How can a nanobody grip a surface where aromatic and aliphatic side chains lie along strands, bordered by loops rich in polar and charged groups? It must cover the greasy parts while finding partners for any polar atoms it buries. That is the problem posed by this site on a viral coil containing protein, of which the sequence may be one domain.

Target sequence: MDNITATLRNWYPVQCTNKEMVIYGACYGDIHERFPDGEIIHTSGVKNRPLKEGDVIKTRNSKYLLGKKAD

Starting nanobody: QVQLVESGGGLVQAGGSLRLSCAASGSFLAILTTGWYRQAPGKQRELVAVIFANGRTKYADSVEGRSTISSDNAKNTVYLQLSSLKPEDTAVYYCNARVLLSLSSERVGDYWGQGTQVTVSS

The predicted pose of the binder on its target:
């Protein structure tokens, strides 16, 4: 996984507009140390699309690996 | 900026019920979570219940079966219904909201209300 910024766990999407969503979840392994492990964040806006565990999501400033989706 | 206003607290006899409300206003794109916390004198603030944007809820063990958290998204208002109240439920109840402020940022907006007193007499 080249240049993954962090992993999101217990994540789920939140649709914000008809075109964009954010992904809300617990952030782990942030290579830029912006967030402590377990900190709940949202991504910047990304285009609406289906998401699954293992996806790598490119955001405005970061790349997130999606771990386990929220129950 | 975001403002949270709690209401619905008061004095109630043991066995009674109350509905707490948390109304959110201000500039935000979405509410990601809303939680109710409480703090009794001399104790640490503790989670009571939380509702997520996807509709999921979680409850502290101490209130499970006696509480219901729900939302009215049209009013940006979250409710906590407490029933079968006990003197140990006496506390200040605080609303917390984590909100989406901007699609260009990854920092969650984290806001607290001023608190509403719940007092349960025996």
């Amino acid at each position: 996984m080249d240049n993954i910024t962090a992993t999101l766990r217990n994540w789920y999407p939140v649709q914000c507009t008809n075109k964009e969503m954010v992904i809300y979840g617990a952030c782990y392994g942030d290579i830029h140390e912006r967030f402590p492990d377990g900190e709940i964040i949202h991504t910047s806006g990304v285009k609406n699309r289906p998401l699954k565990e293992g996806d790598v999501i490119k955001t405005r400033n970061s790349k997130y690996l999606l771990g386990k989706k929220a129950d | 900026q975001v403002q949270l206003v709690e209401s619905g607290g008061g004095l109630v006899q043991a066995g009674g019920s109350l509905r707490l409300s948390c109304a959110a206003s201000g500039s935000f794109l979405a509410i990601l979570t809303t939680g109710w916390y409480r703090q009794a004198p001399g104790k640490q603030r503790e989670l009571v219940a939380v509702i997520f944007a996807n509709g999921r809820t979680k409850y502290a063990d101490s209130v499970e079966g006696r509480s219901t958290i729900s939302s009215d998204n049209a009013k940006n208002t979250v409710y906590l219904q407490l029933s079968s109240l006990k003197p140990e439920d006496t506390a200040v109840y605080y609303c917390n909201a984590r909100v989406l402020l901007s699609l260009s940022s990854e920092r969650v907006g984290d806001y607290w209300g001023q608190g509403t007193q719940v007092t349960v007499s025996s």

All structures and effects described here are computed predictions, judged where the two proteins meet, and none is measured. Each variant is made from the incumbent, the best design so far, and compared with it. Mutations are always in the binder, and numbering runs sequentially along each chain rather than by an antibody convention.

Q: What does L103H do in CDR3?

A: Predicted affinity decreases sharply. The leucine rests against target C16, E20 and G45 and forms a backbone hydrogen bond with G45. The variant cannot be placed reliably, but a flat, polar ring plausibly suits this spot less than an aliphatic chain.

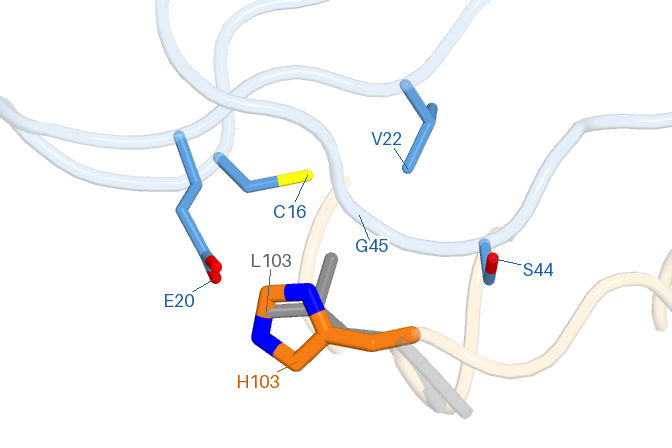
L103H is shown beside target C16, E20, V22 and G45, with the old side chain gray, the new one orange and target residues blue. Only one of the repeated predictions is pictured each time, with dashes for its possible hydrogen bonds; a bond that most other predictions lack is treated as absent in the text.

Q: How does F52N, in CDR2, fare?

A: Predicted affinity is essentially unchanged. Asparagine sits against target Y12, which phenylalanine only grazes, but binder A53 loses its backbone hydrogen bond to that tyrosine. Gains and losses may cancel.

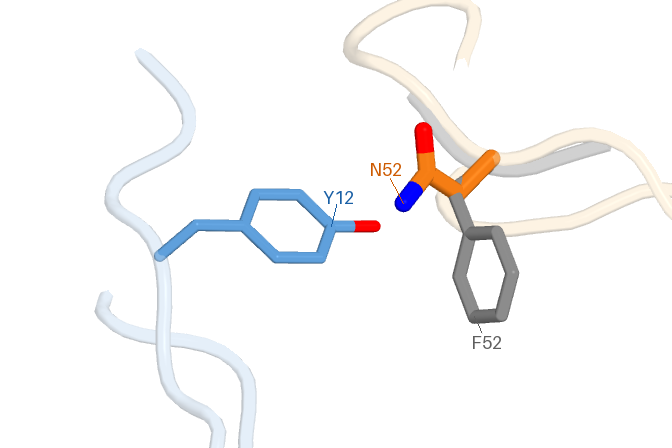
F52N is shown next to target Y12.

Q: And a larger ring there, F52W?

A: The modelled interaction stays about level. Tryptophan merely brushes target Y12 and Y24, so its extra bulk seems to bury little. Neither mutation at position 52 is kept.

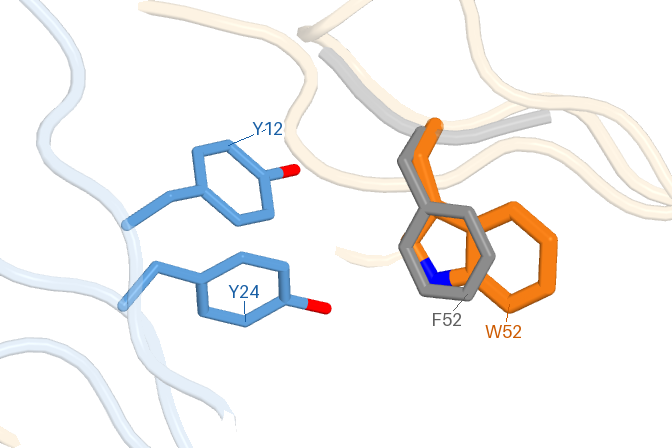
F52W appears with target Y12 and Y24.

Q: What follows from L32V in CDR1?

A: The modelled interaction gets much weaker. Leucine lies against target V14, Y24 and H42, and the shorter valine may be unable to span them, though the variant yields no trustworthy structure to check.

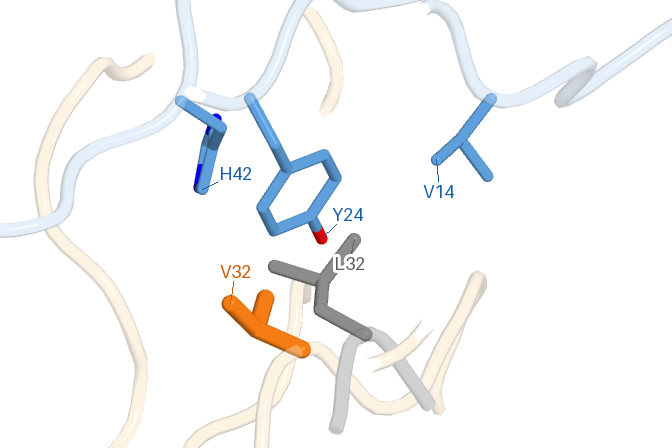
L32V is drawn with target V14, Y24 and H42.

Q: What about L100F in CDR3?

A: Predicted affinity decreases steeply. Leucine touches target V22 and H42, where a rigid phenyl ring may need more room than there is. The variant's own contacts are uncertain.

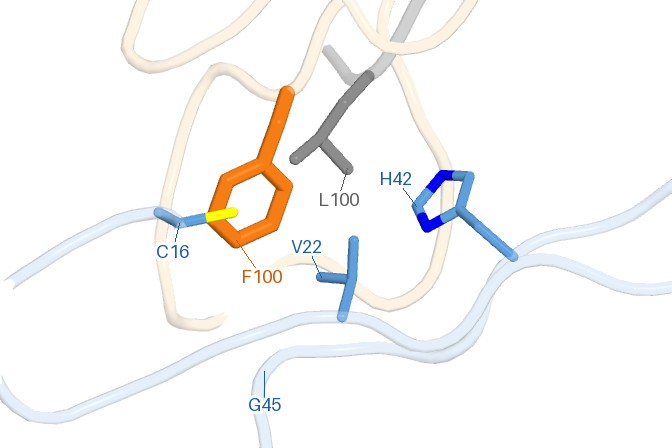
L100F is shown among target C16, V22, H42 and G45.

Q: How does removing a CDR2 charge with R56I play out?

A: Predicted affinity hardly moves. Arginine skims target D71, whereas isoleucine settles against A70 and D71. Binder R98 and E106 each lose a hydrogen bond, perhaps offsetting that gain, and arginine stays.

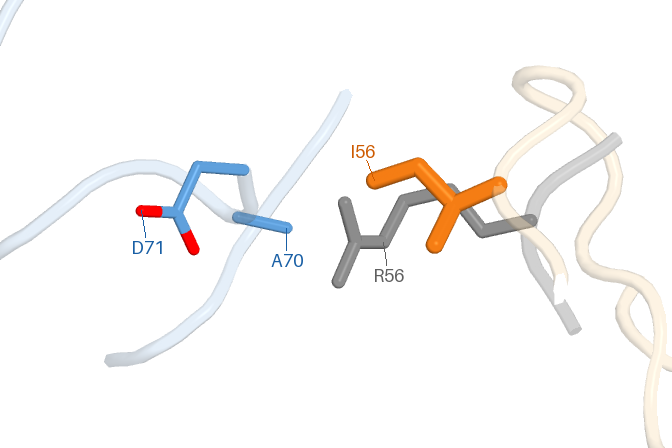
R56I appears beside target A70 and D71.

Q: What does L32I, a swap between isomers, do?

A: The modelled interaction gets weaker. No dependable arrangement replaces leucine's fit against target V14, Y24 and H42. Isoleucine, like valine, branches next to the backbone, suggesting that shape matters here as well as size.

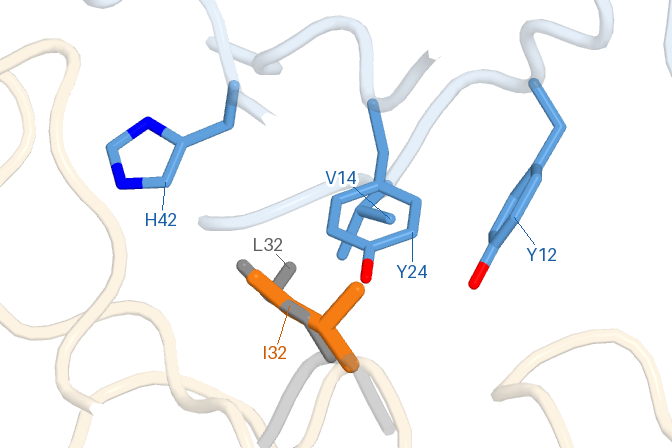
L32I is drawn with target Y12, V14, Y24 and H42.

Q: What is the effect of S105N in CDR3?

A: There is little change in predicted affinity. Serine's backbone hydrogen bond to target H42 gives way to glancing contacts with H42, T43 and S44, so that bond appears dispensable. The mutation is set aside.

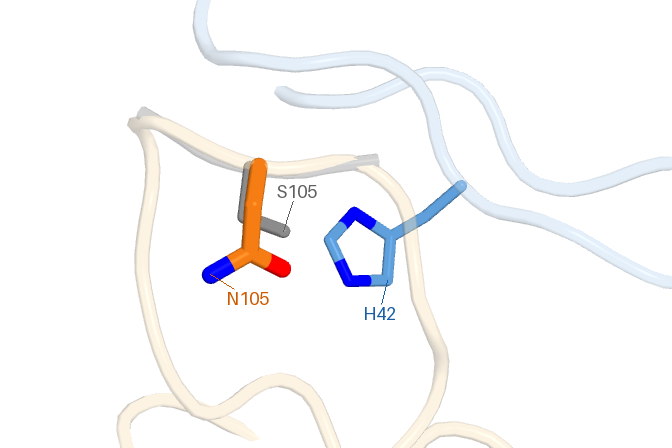
S105N is shown near target H42.

Q: What happens one residue along, with E106W?

A: Predicted affinity decreases. Glutamate forms a salt bridge with target R34 and hydrogen bonds with T59 and Y64. The variant's placement is unresolved, but an uncharged indole probably cannot replace that polar network. The starting design remains the incumbent.

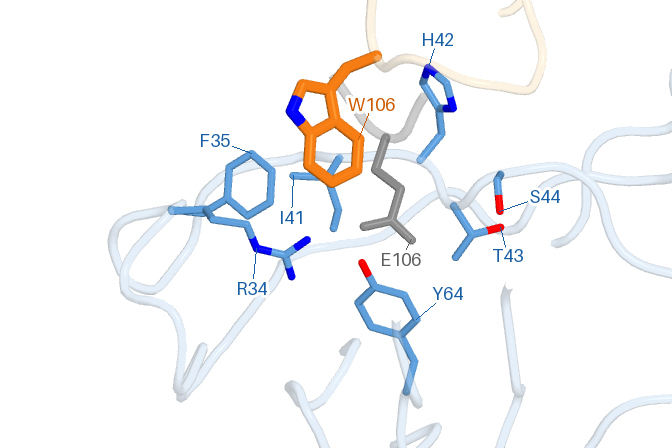
E106W appears among target R34, F35, H42 and Y64.

Q: How does T33E, in CDR1, fare?

A: Predicted affinity increases, and this variant becomes the incumbent. Threonine simply leans on target Y24, while glutamate also hydrogen bonds to it, a natural pairing of carboxylate and tyrosine hydroxyl. That bond may explain the gain, although other contacts shift too: binder L29 reaches target C16 and T17, and binder R98 releases the backbone of target I40.

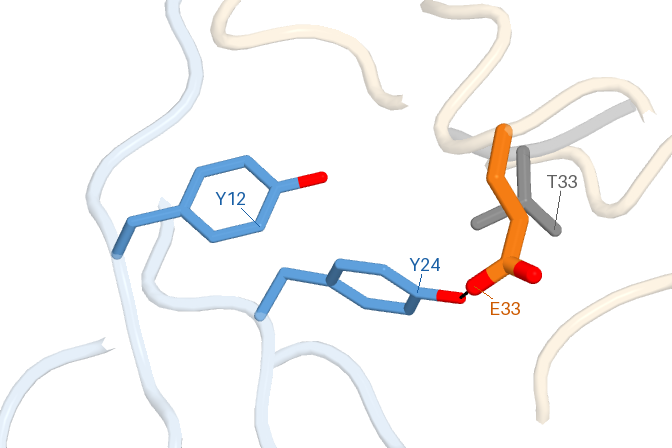
T33E is shown with target Y12 and Y24.

Q: What comes of removing a side chain with S105G?

A: The modelled interaction holds steady, and serine is retained. Glycine makes the same backbone hydrogen bond to target H42. Together with S105N, this suggests the side chain contributes little.

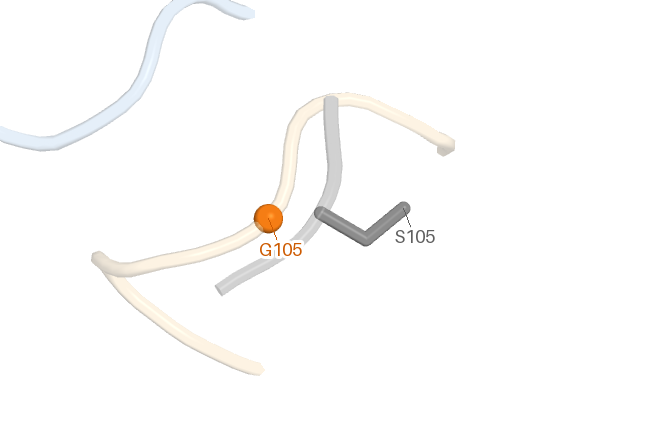
S105G is shown with no target residue near enough to draw.

Q: What does shortening a CDR3 leucine with L100V do?

A: The modelled interaction gets much stronger, so L100V joins T33E in the incumbent. Valine touches target C16, V22 and H42, just as leucine does in the preceding incumbent. Around it, binder L32 regains target H42, binder L103 regains target C16, and binder R98 again bonds to target I40, while the new L29 contacts lapse. A compact side chain may let its neighbours settle closer.

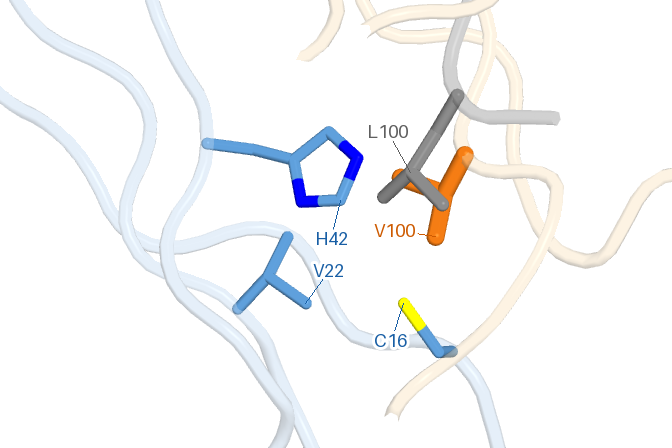
L100V is drawn against target C16, V22 and H42.

Q: And shorter still, with V100A?

A: Predicted affinity decreases, so valine stays. Alanine keeps contact with target H42 but loses C16 and V22, presumably leaving this hydrophobic patch underfilled.

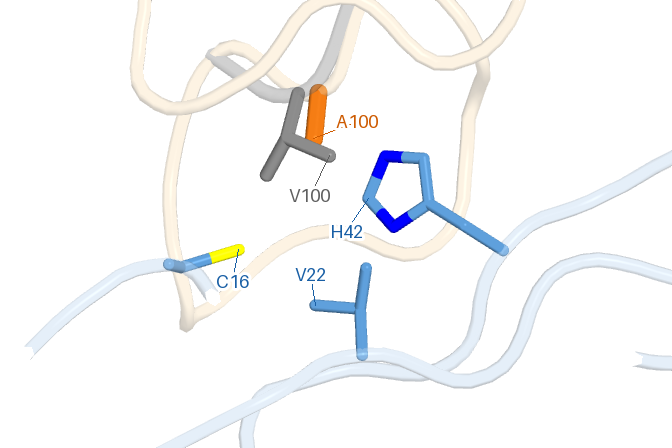
V100A appears with target C16, V22 and H42.

Q: How does the CDR3 pair L103F+R107S perform?

A: The modelled interaction gets weaker, and neither mutation is kept. Phenylalanine retains leucine's partners and adds target T17 and V22, while serine preserves arginine's backbone hydrogen bond to target H42. These contacts do not explain the decline, and neither mutation can be blamed alone.

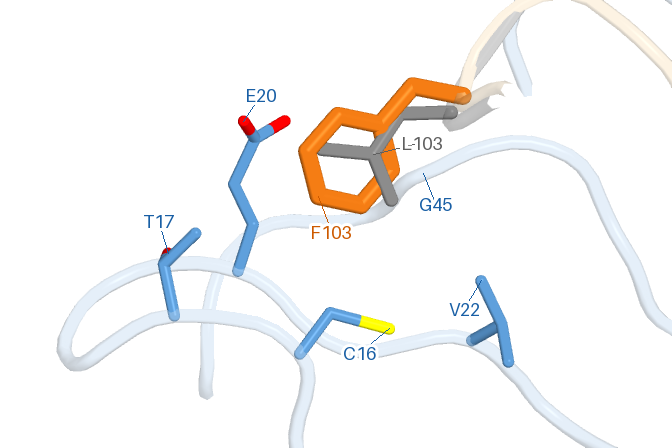
L103F is shown among target C16, T17, E20, V22 and G45.

Q: What about L32I+A53P, spanning CDR1 and CDR2?

A: Predicted affinity decreases greatly, leaving the incumbent in place. Isoleucine shifts its packing from target H42 to Y12. Proline, which has no backbone NH, loses alanine's hydrogen bond to target Y12 and its contact with V14. L32I is unfavorable alone in the starting design, but each mutation's share here is unknown.

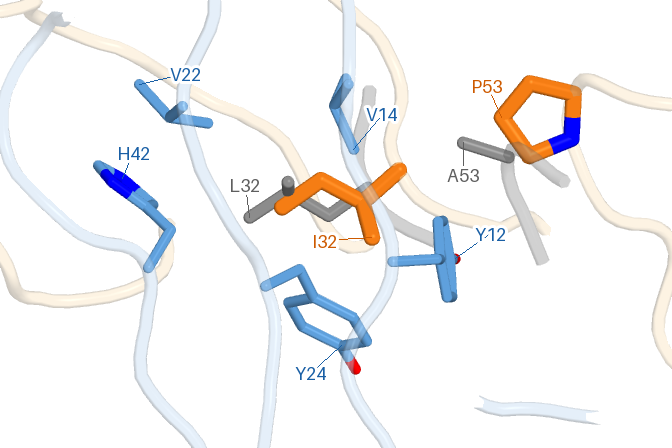
L32I+A53P is drawn with target Y12, V14, Y24 and H42.

Q: What does exchanging positive side chains with R107K do?

A: Predicted affinity stays much the same, and arginine remains. Both residues bond to target H42 through their backbone, which probably makes the exchange easy to accommodate.

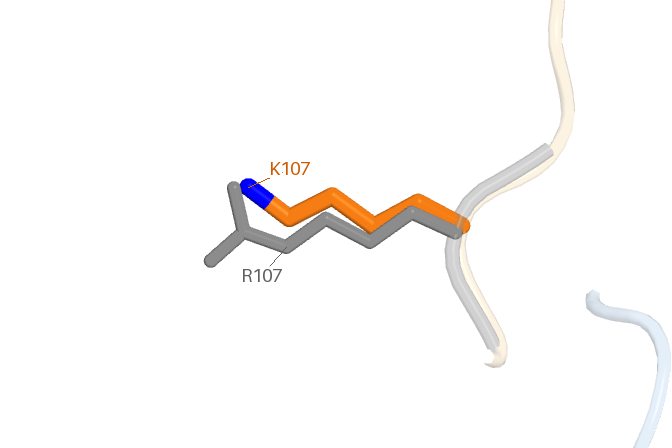
R107K appears without any target residue close enough to include.

Q: How does N54D+V108P, in CDR2 and CDR3, turn out?

A: The modelled interaction gets stronger, and both mutations enter the incumbent. Their partners are unchanged: target Y12 for position 54, and target I41 and H42 for position 108. Nearby, binder R56 reaches target Y12, and binder R107 trades its hydrogen bond with target H42 for one with the backbone of R34. Proline may stiffen CDR3 in a useful shape, but either mutation could be responsible.

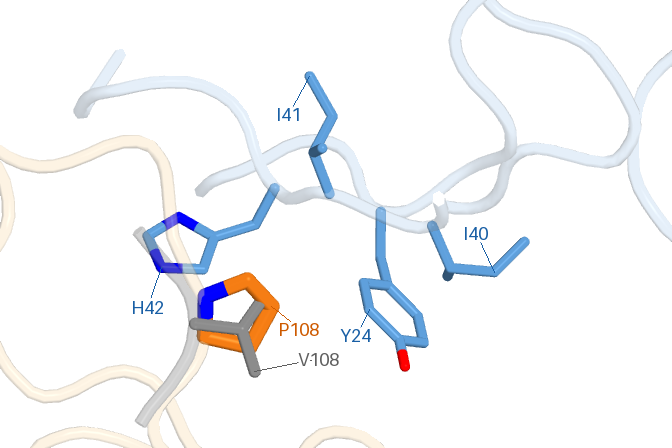
V108P is shown beside target Y24, I40, I41 and H42.

Q: What results from V100I+L103Y in CDR3?

A: Predicted affinity decreases by a wide margin, and the pair is dropped. Isoleucine keeps target V22 and H42 but loses C16. Tyrosine gains target T17 yet gives up packing against E20 and G45 and a backbone hydrogen bond to R60. Two enlarged side chains may crowd this region, though their effects cannot be separated.

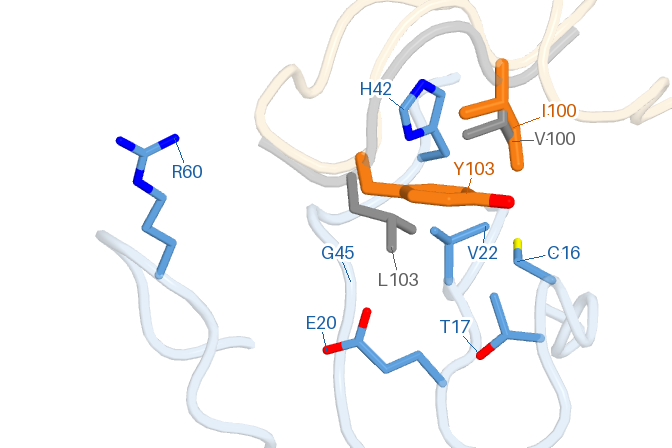
V100I+L103Y appears among target C16, T17, E20, V22, H42 and G45.

The best design overall is T33E+N54D+L100V+V108P. Its predicted affinity is far higher than that of the starting nanobody, and its interface is modelled with confidence.

Final sequence: QVQLVESGGGLVQAGGSLRLSCAASGSFLAILETGWYRQAPGKQRELVAVIFADGRTKYADSVEGRSTISSDNAKNTVYLQLSSLKPEDTAVYYCNARVVLSLSSERPGDYWGQGTQVTVSS

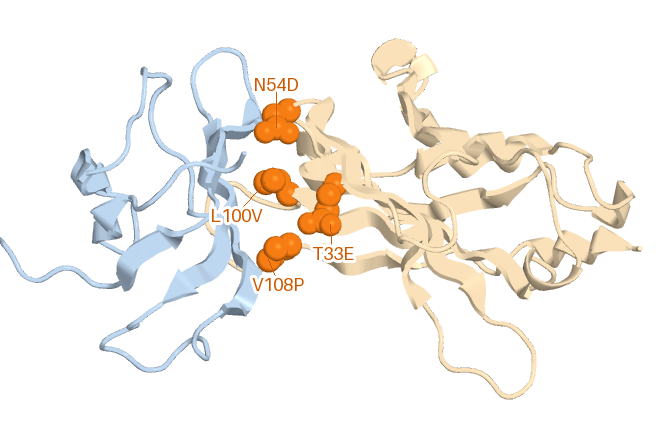
The whole final complex is shown with the target pale blue, the binder pale orange and the side chains that differ from the start as orange spheres.

For this target, the predictions favor closely sized aliphatic side chains supported by well-placed acids. Binder position 100 does best with valine against target C16, V22 and H42, where alanine seems too small and leucine and phenylalanine too large. Leucine is preferred at position 32, over target V14 and Y24, and at position 103, beside target C16, E20 and G45. Glutamate suits position 33, bonding to target Y24, and position 106, pairing with target R34 and Y64. Binder D54 and P108 are favored as a pair. Binder R98 also bonds to target Y24 and I40, though no variant tests it.

Positions 52, 56, 105 and 107 tolerate the single mutations tried, without predicted gain. The predictions argue against branching next to the backbone at position 32 and against replacing the acid at 106 with a bulky ring. Aromatic residues at 103 also look unfavorable, although only histidine is tested alone.